The starting design, a 123-residue nanobody, sat against a bacterial DUF2442 domain-containing protein mainly through its CDR3 loop. All structures and binding effects described here were computed, not measured.

Target sequence: MIIIDGICYADNFKKVLEVTSVSALDDYQLRVTFSTNEIKIFDFKPLLIYPAFVHLKDPVLFVNCYVDTDFGAVCWDENTDIATERLYQDGYAE

Starting nanobody: QVQLVESGGGLVQAGGSLRLSCAASGRTFIIYAMAWFRQAPGKEREFVAAVSYNGRTYYADSVKGRFTISRDNAKNTVFLQMNSLKPEDTAVYYCAASFSHRGIRDEANIDYWGQGTQVTVSS

Structure prediction before any mutation:
């Protein structure tokens, strides 16, 4: 069981919580559907300052996000992905 | 923002063991991939070991079988257990974090670095 910001998750939360679909929206927003059938909007803009993500400022690269079937996580390329828990915790319900 | 503070370095004889710790402050580090890098005198910094947010581990070939990386997400701490140490393992060891676990092996993708802790292995 993992507690993040006062929210309690199942013991295997990382193993069972996956992204099932993702699409890029305007202004570096992501629309993310989770294995729980929840849909959340995630604001990616604040992350574009980090070395891991700075190349995604190019909107052609940003919009090419996809789900990695091995991890159930949002990816952009061989070296770029983001934790599913981050998208879930910091996303807003649609 | 997160700050990374390494500890556990020191002097050890060849064949010995050390356990490095890296404490993360700030946000919970469950969202980070965590890694250890090292830099020997006169050499480039190189990847040693990583643990992704979902617990998968990765090791450089030179340390595989001797080093074990682990994380305690409740304590925001990552560990490197170093066994069967060799003089070639002498280096400054750096804790590192990235938002991207795919990119964790490439130092260009590291978002946060620790200050480093010295490990010296004497023959």
């Amino acid at each position: 069981m993992i507690i993040i910001d006062g929210i309690c998750y199942a013991d295997n939360f990382k193993k069972v919580l996956e992204v099932t679909s993702v699409s890029a929206l305007d202004d570096y927003q992501l629309r993310v559907t989770f294995s729980t059938n929840e849909i959340k909007i995630f604001d990616f803009k604040p992350l574009l300052i980090y070395p891991a993500f700075v190349h995604l400022k190019d909107p052609v690269l940003f919009v090419n996000c996809y789900v990695d079937t091995d991890f159930g996580a949002v990816c952009w390329d061989e070296n770029t992905d983001i934790a599913t828990e981050r998208l879930y915790q910091d996303g807003y319900a649609e | 923002q997160v700050q990374l503070v390494e500890s556990g370095g020191g002097l050890v004889q060849a064949g010995g063991s050390l356990r490095l710790s890296c404490a993360a402050s700030g946000r919970t580090f469950i969202i980070y991939a965590m890694a250890w890098f090292r830099q020997a005198p006169g050499k480039e910094r190189e990847f040693v070991a990583a643990v992704s947010y979902n617990g998968r581990t990765y090791y450089a070939d030179s340390v595989k079988g001797r080093f074990t990386i682990s994380r305690d997400n409740a304590k925001n701490t990552v560990f490197l257990q170093m066994n069967s140490l060799k003089p070639e393992d002498t280096a400054v060891y750096y804790c590192a974090a990235s938002f991207s676990h795919r990119g964790i092996r490439d130092e260009a993708n590291i978002d946060y670095w620790g200050q480093g802790t010295q490990v010296t292995v004497s023959s």

Residues are numbered sequentially along each chain, not by an antibody scheme. Binder residues 100 to 103 gripped an acidic target loop around Asp81, while binder Phe99, Asp111 and Tyr112 gathered around target Tyr50. CDR1 approached target Arg86, and CDR2 leaned on target Phe71. Each trial mutated the best design so far, the incumbent.

Trial 1 made Phe99Leu, replacing a ring that rested on target Tyr50 and Phe53. The predicted effect on binding was favorable, and the mutation was kept. Leucine touched the same aromatic residues, so the contacts did not explain the gain.

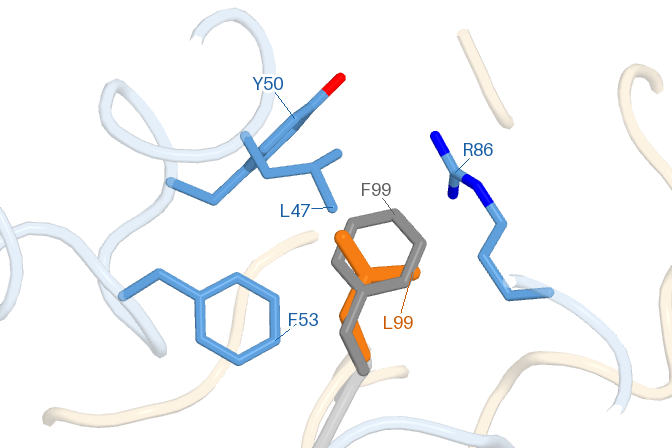
Phe99Leu near target Leu47, Tyr50, Phe53 and Arg86, with the old side chain gray, the new one orange and target residues blue. The close-ups each come from a single predicted structure, whose polar contacts are dashed; some don't hold up in repeat predictions, and the text doesn't count them.

Trial 2, Tyr112Gly, removed a side chain that lay against target Tyr50 and hydrogen-bonded to it. Of the two designs, the incumbent was the better predicted binder. Glycine made no lasting contact, and binder Asp111 lost its hydrogen bond to target Ala52. New contacts elsewhere apparently could not compensate.

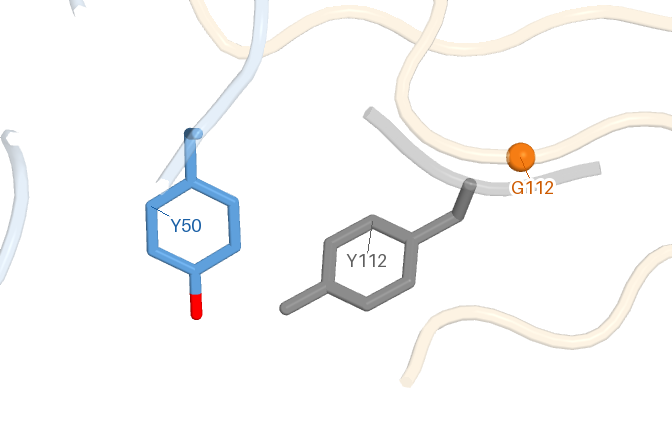
Tyr112Gly beside target Tyr50.

Trial 3 tested Arg102Asn. The arginine formed a salt bridge with target Asp68, hydrogen-bonded to target Tyr66 and the Asp77 backbone, and lay along the acidic loop. The model returned greatly impaired binding. Asparagine held only target Asn79 and Asp81, probably lacking the reach and charge for the rest.

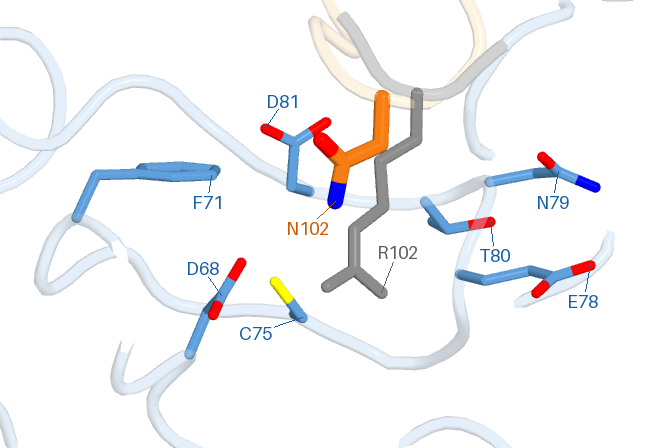
Arg102Asn among target Asp68, Cys75, Asn79 and Asp81.

Trial 4, Gly103Leu, added a side chain where the binder's backbone hydrogen-bonded to that of target Asn79. Carrying it, the nanobody was predicted to bind far worse than the incumbent. It could not be placed reliably on the target, perhaps because this close backbone approach left no room for bulk.

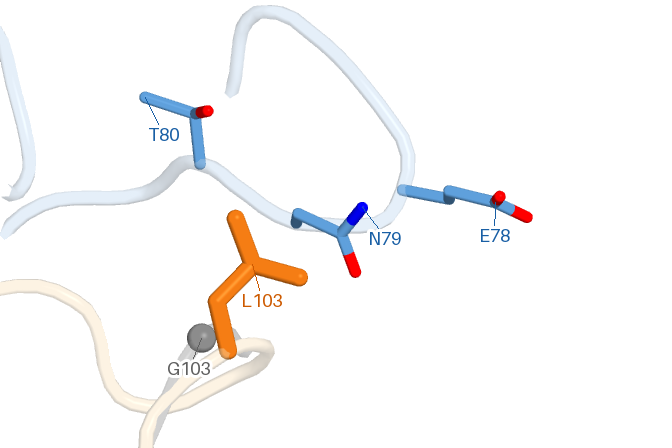
Gly103Leu laid onto the incumbent's pose, near target Glu78, Asn79 and Thr80.

Trial 5 made His101Phe, at a residue whose only steady contact by then was a backbone hydrogen bond to target Asp81. Introducing it raised predicted binding, and it was carried forward. That bond persisted and binder Arg102 gained contact with target Thr80, although binder Tyr112 left target Tyr50. The ring added no contact itself, so it may have helped by shaping CDR3.

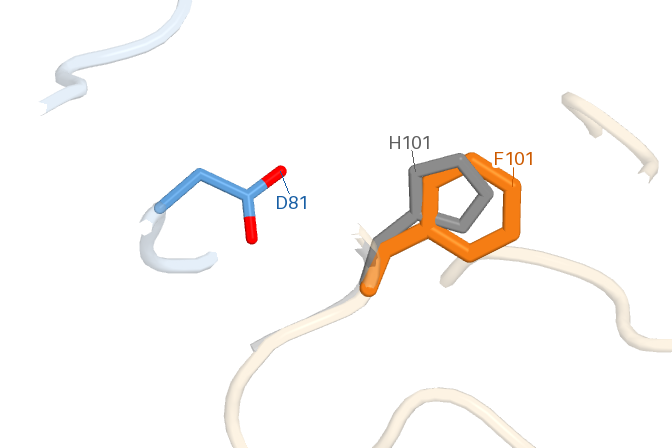
His101Phe beside target Asp81.

Trial 6 combined Phe29Asp in CDR1 with Ile104Val and Asp106Tyr in CDR3, all at positions without steady target contact. The model suggested higher affinity than before, and all three were kept. Only Tyr106 reached the target, at Asn79, while binder Tyr32 settled onto target Ile82 and Ala83. Removing a negative charge near the acidic loop may have helped, but no single mutation could be credited.

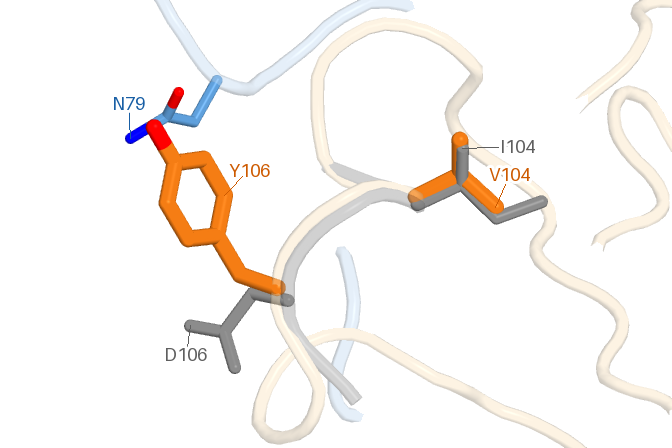
Asp106Tyr and Ile104Val with target Asn79.

Trial 7, Tyr32Met, replaced the CDR1 ring now lying on target Ile82 and Ala83. Its computed effect was strongly unfavorable. Methionine touched the same residues, though binder Arg102 lost target Thr80. A flexible chain may have supported this patch less well than a rigid ring.

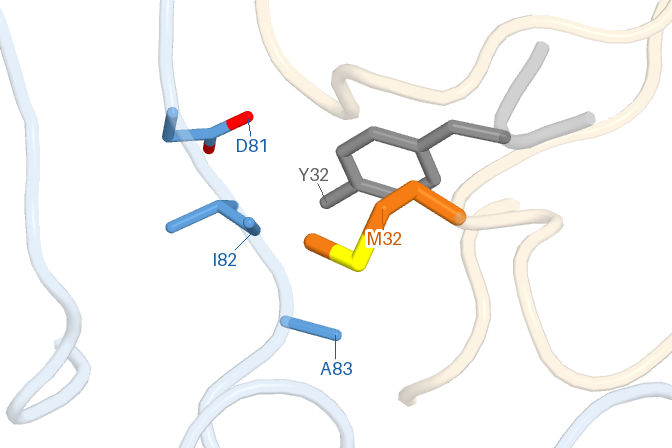
Tyr32Met beside target Asp81, Ile82 and Ala83.

Trial 8, Tyr112Phe, took the hydroxyl from a ring that was again touching target Tyr50. Neither design was clearly the better predicted binder, so the incumbent stayed. Phenylalanine preserved the contact. Read alongside the glycine result, this suggested that the ring mattered more than its hydroxyl.

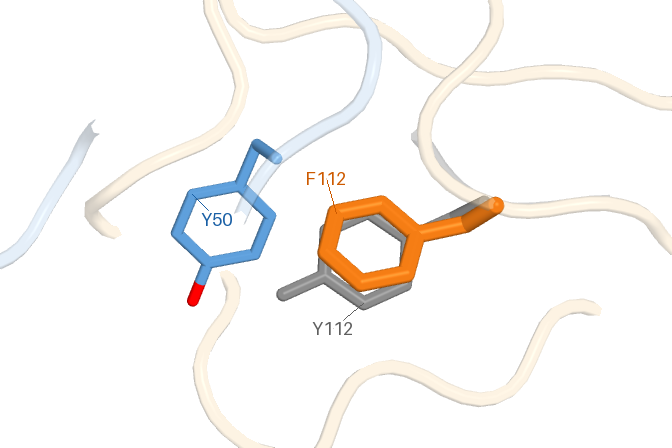
Tyr112Phe beside target Tyr50.

Trial 9, Tyr106Trp, enlarged the ring resting on target Asn79. The model reported essentially unaltered binding, and tyrosine stayed. Tryptophan met the same residue, its extra surface apparently finding nothing more to cover.

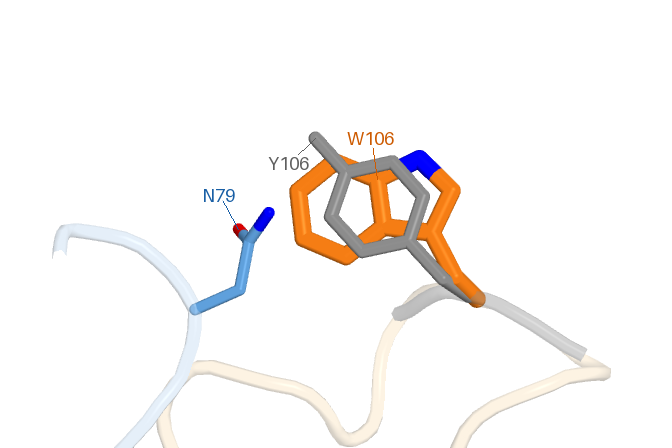
Tyr106Trp beside target Asn79.

Trial 10 tested Ser100Arg. The serine touched target Phe53 and hydrogen-bonded to the target's Asp81 side chain and its Asn79 and Asp81 backbone. With arginine, the nanobody was expected to bind far worse. The bonds to target Asp81 vanished, the pose shifted, and binder Gly103 and Tyr106 let go of target Asn79. Even beside an acidic loop, small size seemed to matter more here than positive charge.

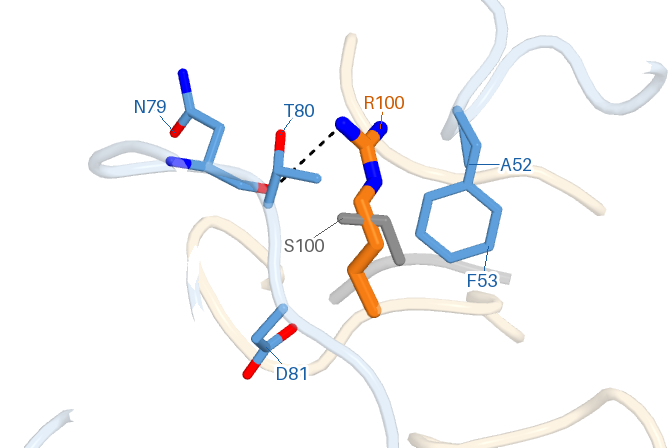
Ser100Arg among target Ala52, Phe53, Asn79, Thr80 and Asp81.

Trial 11, Phe101His, restored the original residue where phenylalanine held target Asp81 through its backbone alone. The reversion sharply lowered predicted binding. Yet histidine added a side-chain hydrogen bond and packing with that aspartate. The contacts did not explain the loss, though a polar group can cost more to strip of water than its hydrogen bond repays.

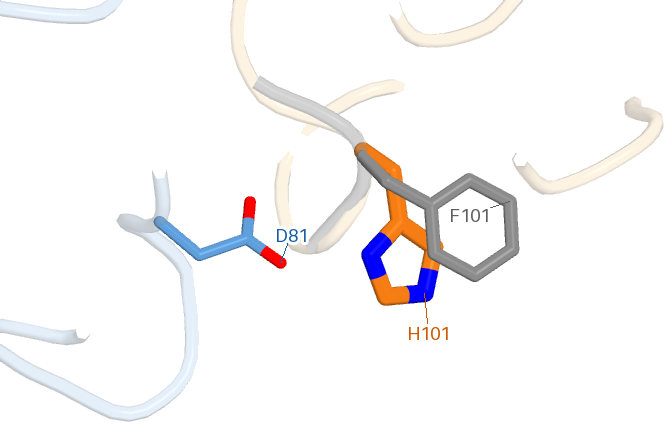
Phe101His beside target Asp81.

Trial 12, Arg102His, returned to the arginine that reached target Tyr66, Asp68 and Asp77. The model put affinity lower than before. Histidine stayed against target Glu78, Asn79 and Asp81 but lost those other partners, as might be expected of a shorter, mostly uncharged side chain.

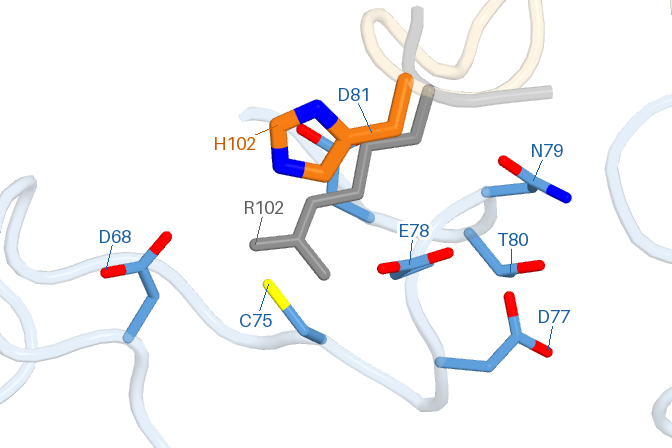
Arg102His among target Asp68, Asp77, Glu78, Asn79 and Asp81.

Trial 13, Leu99Phe, put the ring back where leucine touched target Tyr50 and Phe53. The predicted effect was neutral, and leucine stayed. The contacts were again unchanged, so leucine's earlier advantage may have depended on the surrounding sequence, which had since changed.

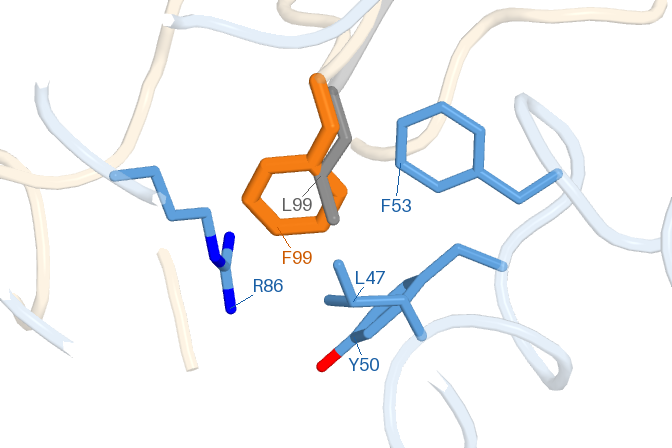
Leu99Phe near target Leu47, Tyr50, Phe53 and Arg86.

Trial 14, Arg102Lys, exchanged the salt-bridge partner of target Asp68 for another basic residue. Neither design emerged as the better predicted binder, and arginine remained. Lysine lost the hydrogen bonds to target Tyr66 and Asp77, but kept the salt bridge and touched target Phe71. Together with asparagine and histidine, it pointed to a long, positively charged side chain as the main requirement.

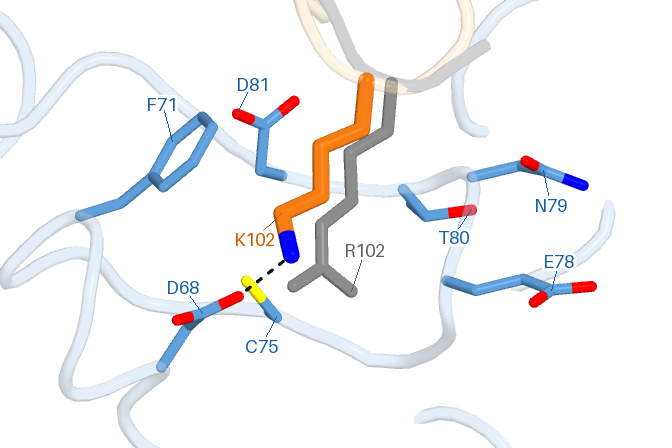
Arg102Lys among target Asp68, Phe71, Cys75 and Asp81.

Trial 15, Ile110Leu, altered a residue that only grazed target Pro51. Carrying leucine, the nanobody bound worse than the incumbent in the model. The contact remained marginal, but binder Ser100 lost its hydrogen bond to the target Asn79 backbone, hinting at an indirect effect on loop shape.

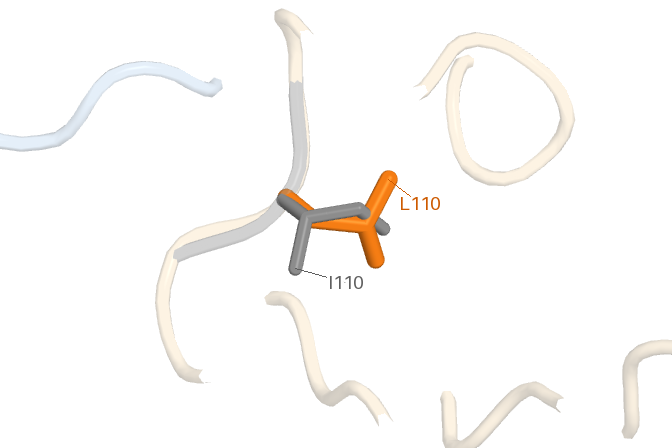
Ile110Leu, with no target residue close enough to be drawn.

Trial 16 paired Ala108Glu with Ile110Val, both at the fringe of target Pro51. Introducing them raised predicted binding, and the variant became the incumbent. Both new residues still only brushed that proline, so the contacts offered no explanation, and the two effects could not be separated.

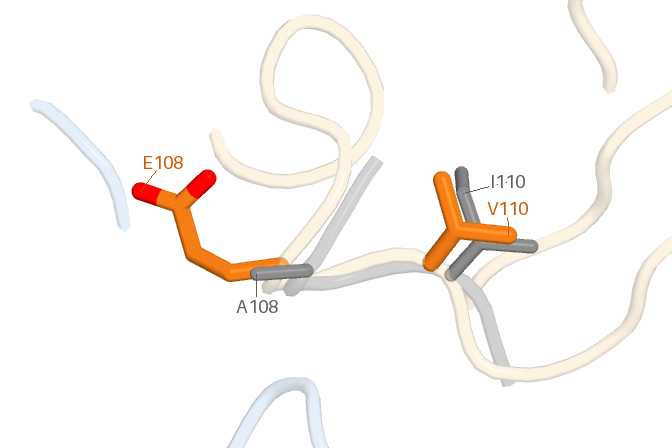
Ala108Glu and Ile110Val, with no target residue close enough to be drawn.

Trial 17 combined Arg105Glu and Tyr106Lys. The arginine hydrogen-bonded to the backbone of target Glu78, and the tyrosine rested on target Asn79. The model suggested lower affinity than before. Glutamate made no steady contact, lysine scarcely reached target Asn79, and binder Gly103 lost its backbone bond. Repulsion from the acidic loop and loss of the ring could each have contributed.

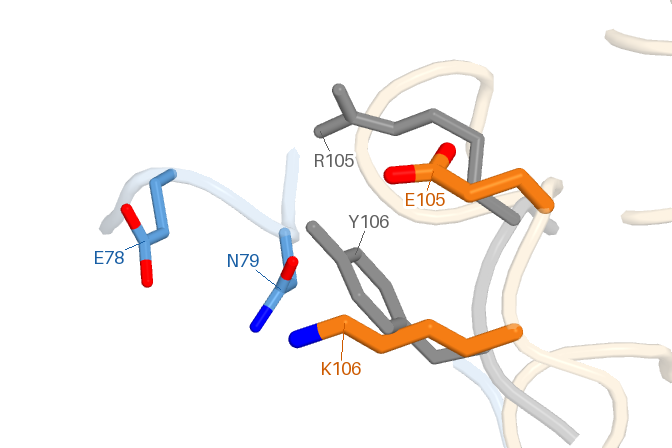
Arg105Glu and Tyr106Lys near target Glu78 and Asn79.

Trial 18 combined Arg27Tyr, Gly103Val and Glu108Arg. The old residues respectively sat near the like charge of target Arg86, bonded to the target Asn79 backbone, and skimmed target Pro51. The model returned severely impaired binding, and the incumbent stood. No trustworthy placement emerged, echoing Gly103Leu and casting suspicion on the valine, although the other mutations could not be cleared.

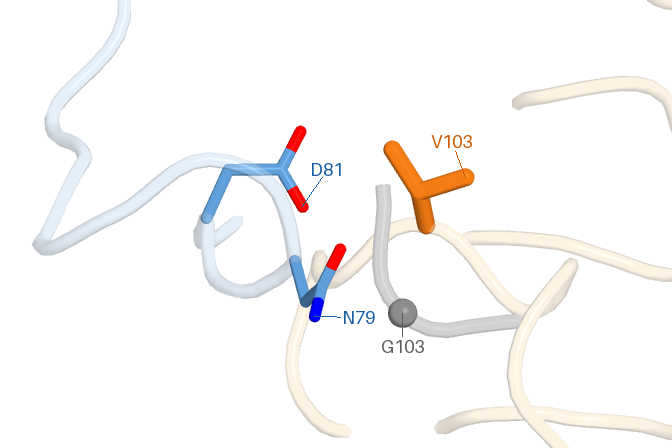
Gly103Val laid onto the incumbent's pose, near target Asn79 and Asp81.

The best design overall came from trial 16 and carried Phe29Asp, Phe99Leu, His101Phe, Ile104Val, Asp106Tyr, Ala108Glu and Ile110Val. It was predicted to bind far better than the starting design, with a confidently modelled interface.

Final nanobody: QVQLVESGGGLVQAGGSLRLSCAASGRTDIIYAMAWFRQAPGKEREFVAAVSYNGRTYYADSVKGRFTISRDNAKNTVFLQMNSLKPEDTAVYYCAASLSFRGVRYEENVDYWGQGTQVTVSS

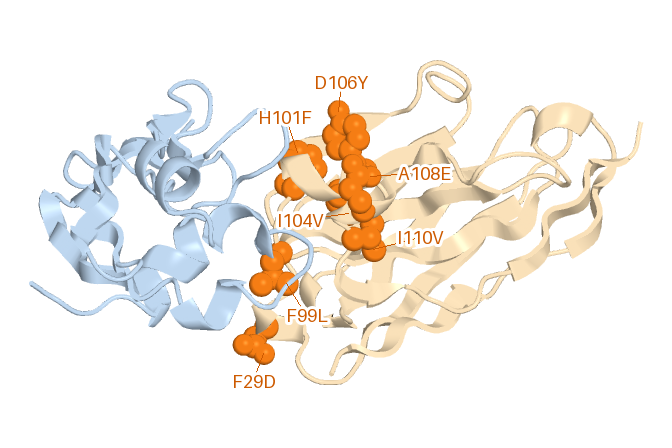
The final complex, with the target pale blue, the binder pale orange and side chains that differ from the start as orange spheres.

The predictions favored a binder whose CDR3 fitted closely along the target's loop from Asp77 to Asp81. On the binder, that meant a small hydrogen-bonding serine at 100, phenylalanine rather than histidine at 101, arginine or lysine at 102 to reach target Asp68, and glycine at 103. Around this core they favored leucine or phenylalanine at 99 and an aromatic ring at 112 against target Tyr50, plus tyrosine at 32 over target Ile82 and Ala83. Tyrosine and tryptophan served alike at binder position 106, while Glu108 and Val110 were supported only as a pair. The changes to avoid in the binder were bulk at 100 or 103, a short or neutral residue at 102, loss of the ring at 32 or 112, leucine at 110, and Glu105 together with Lys106.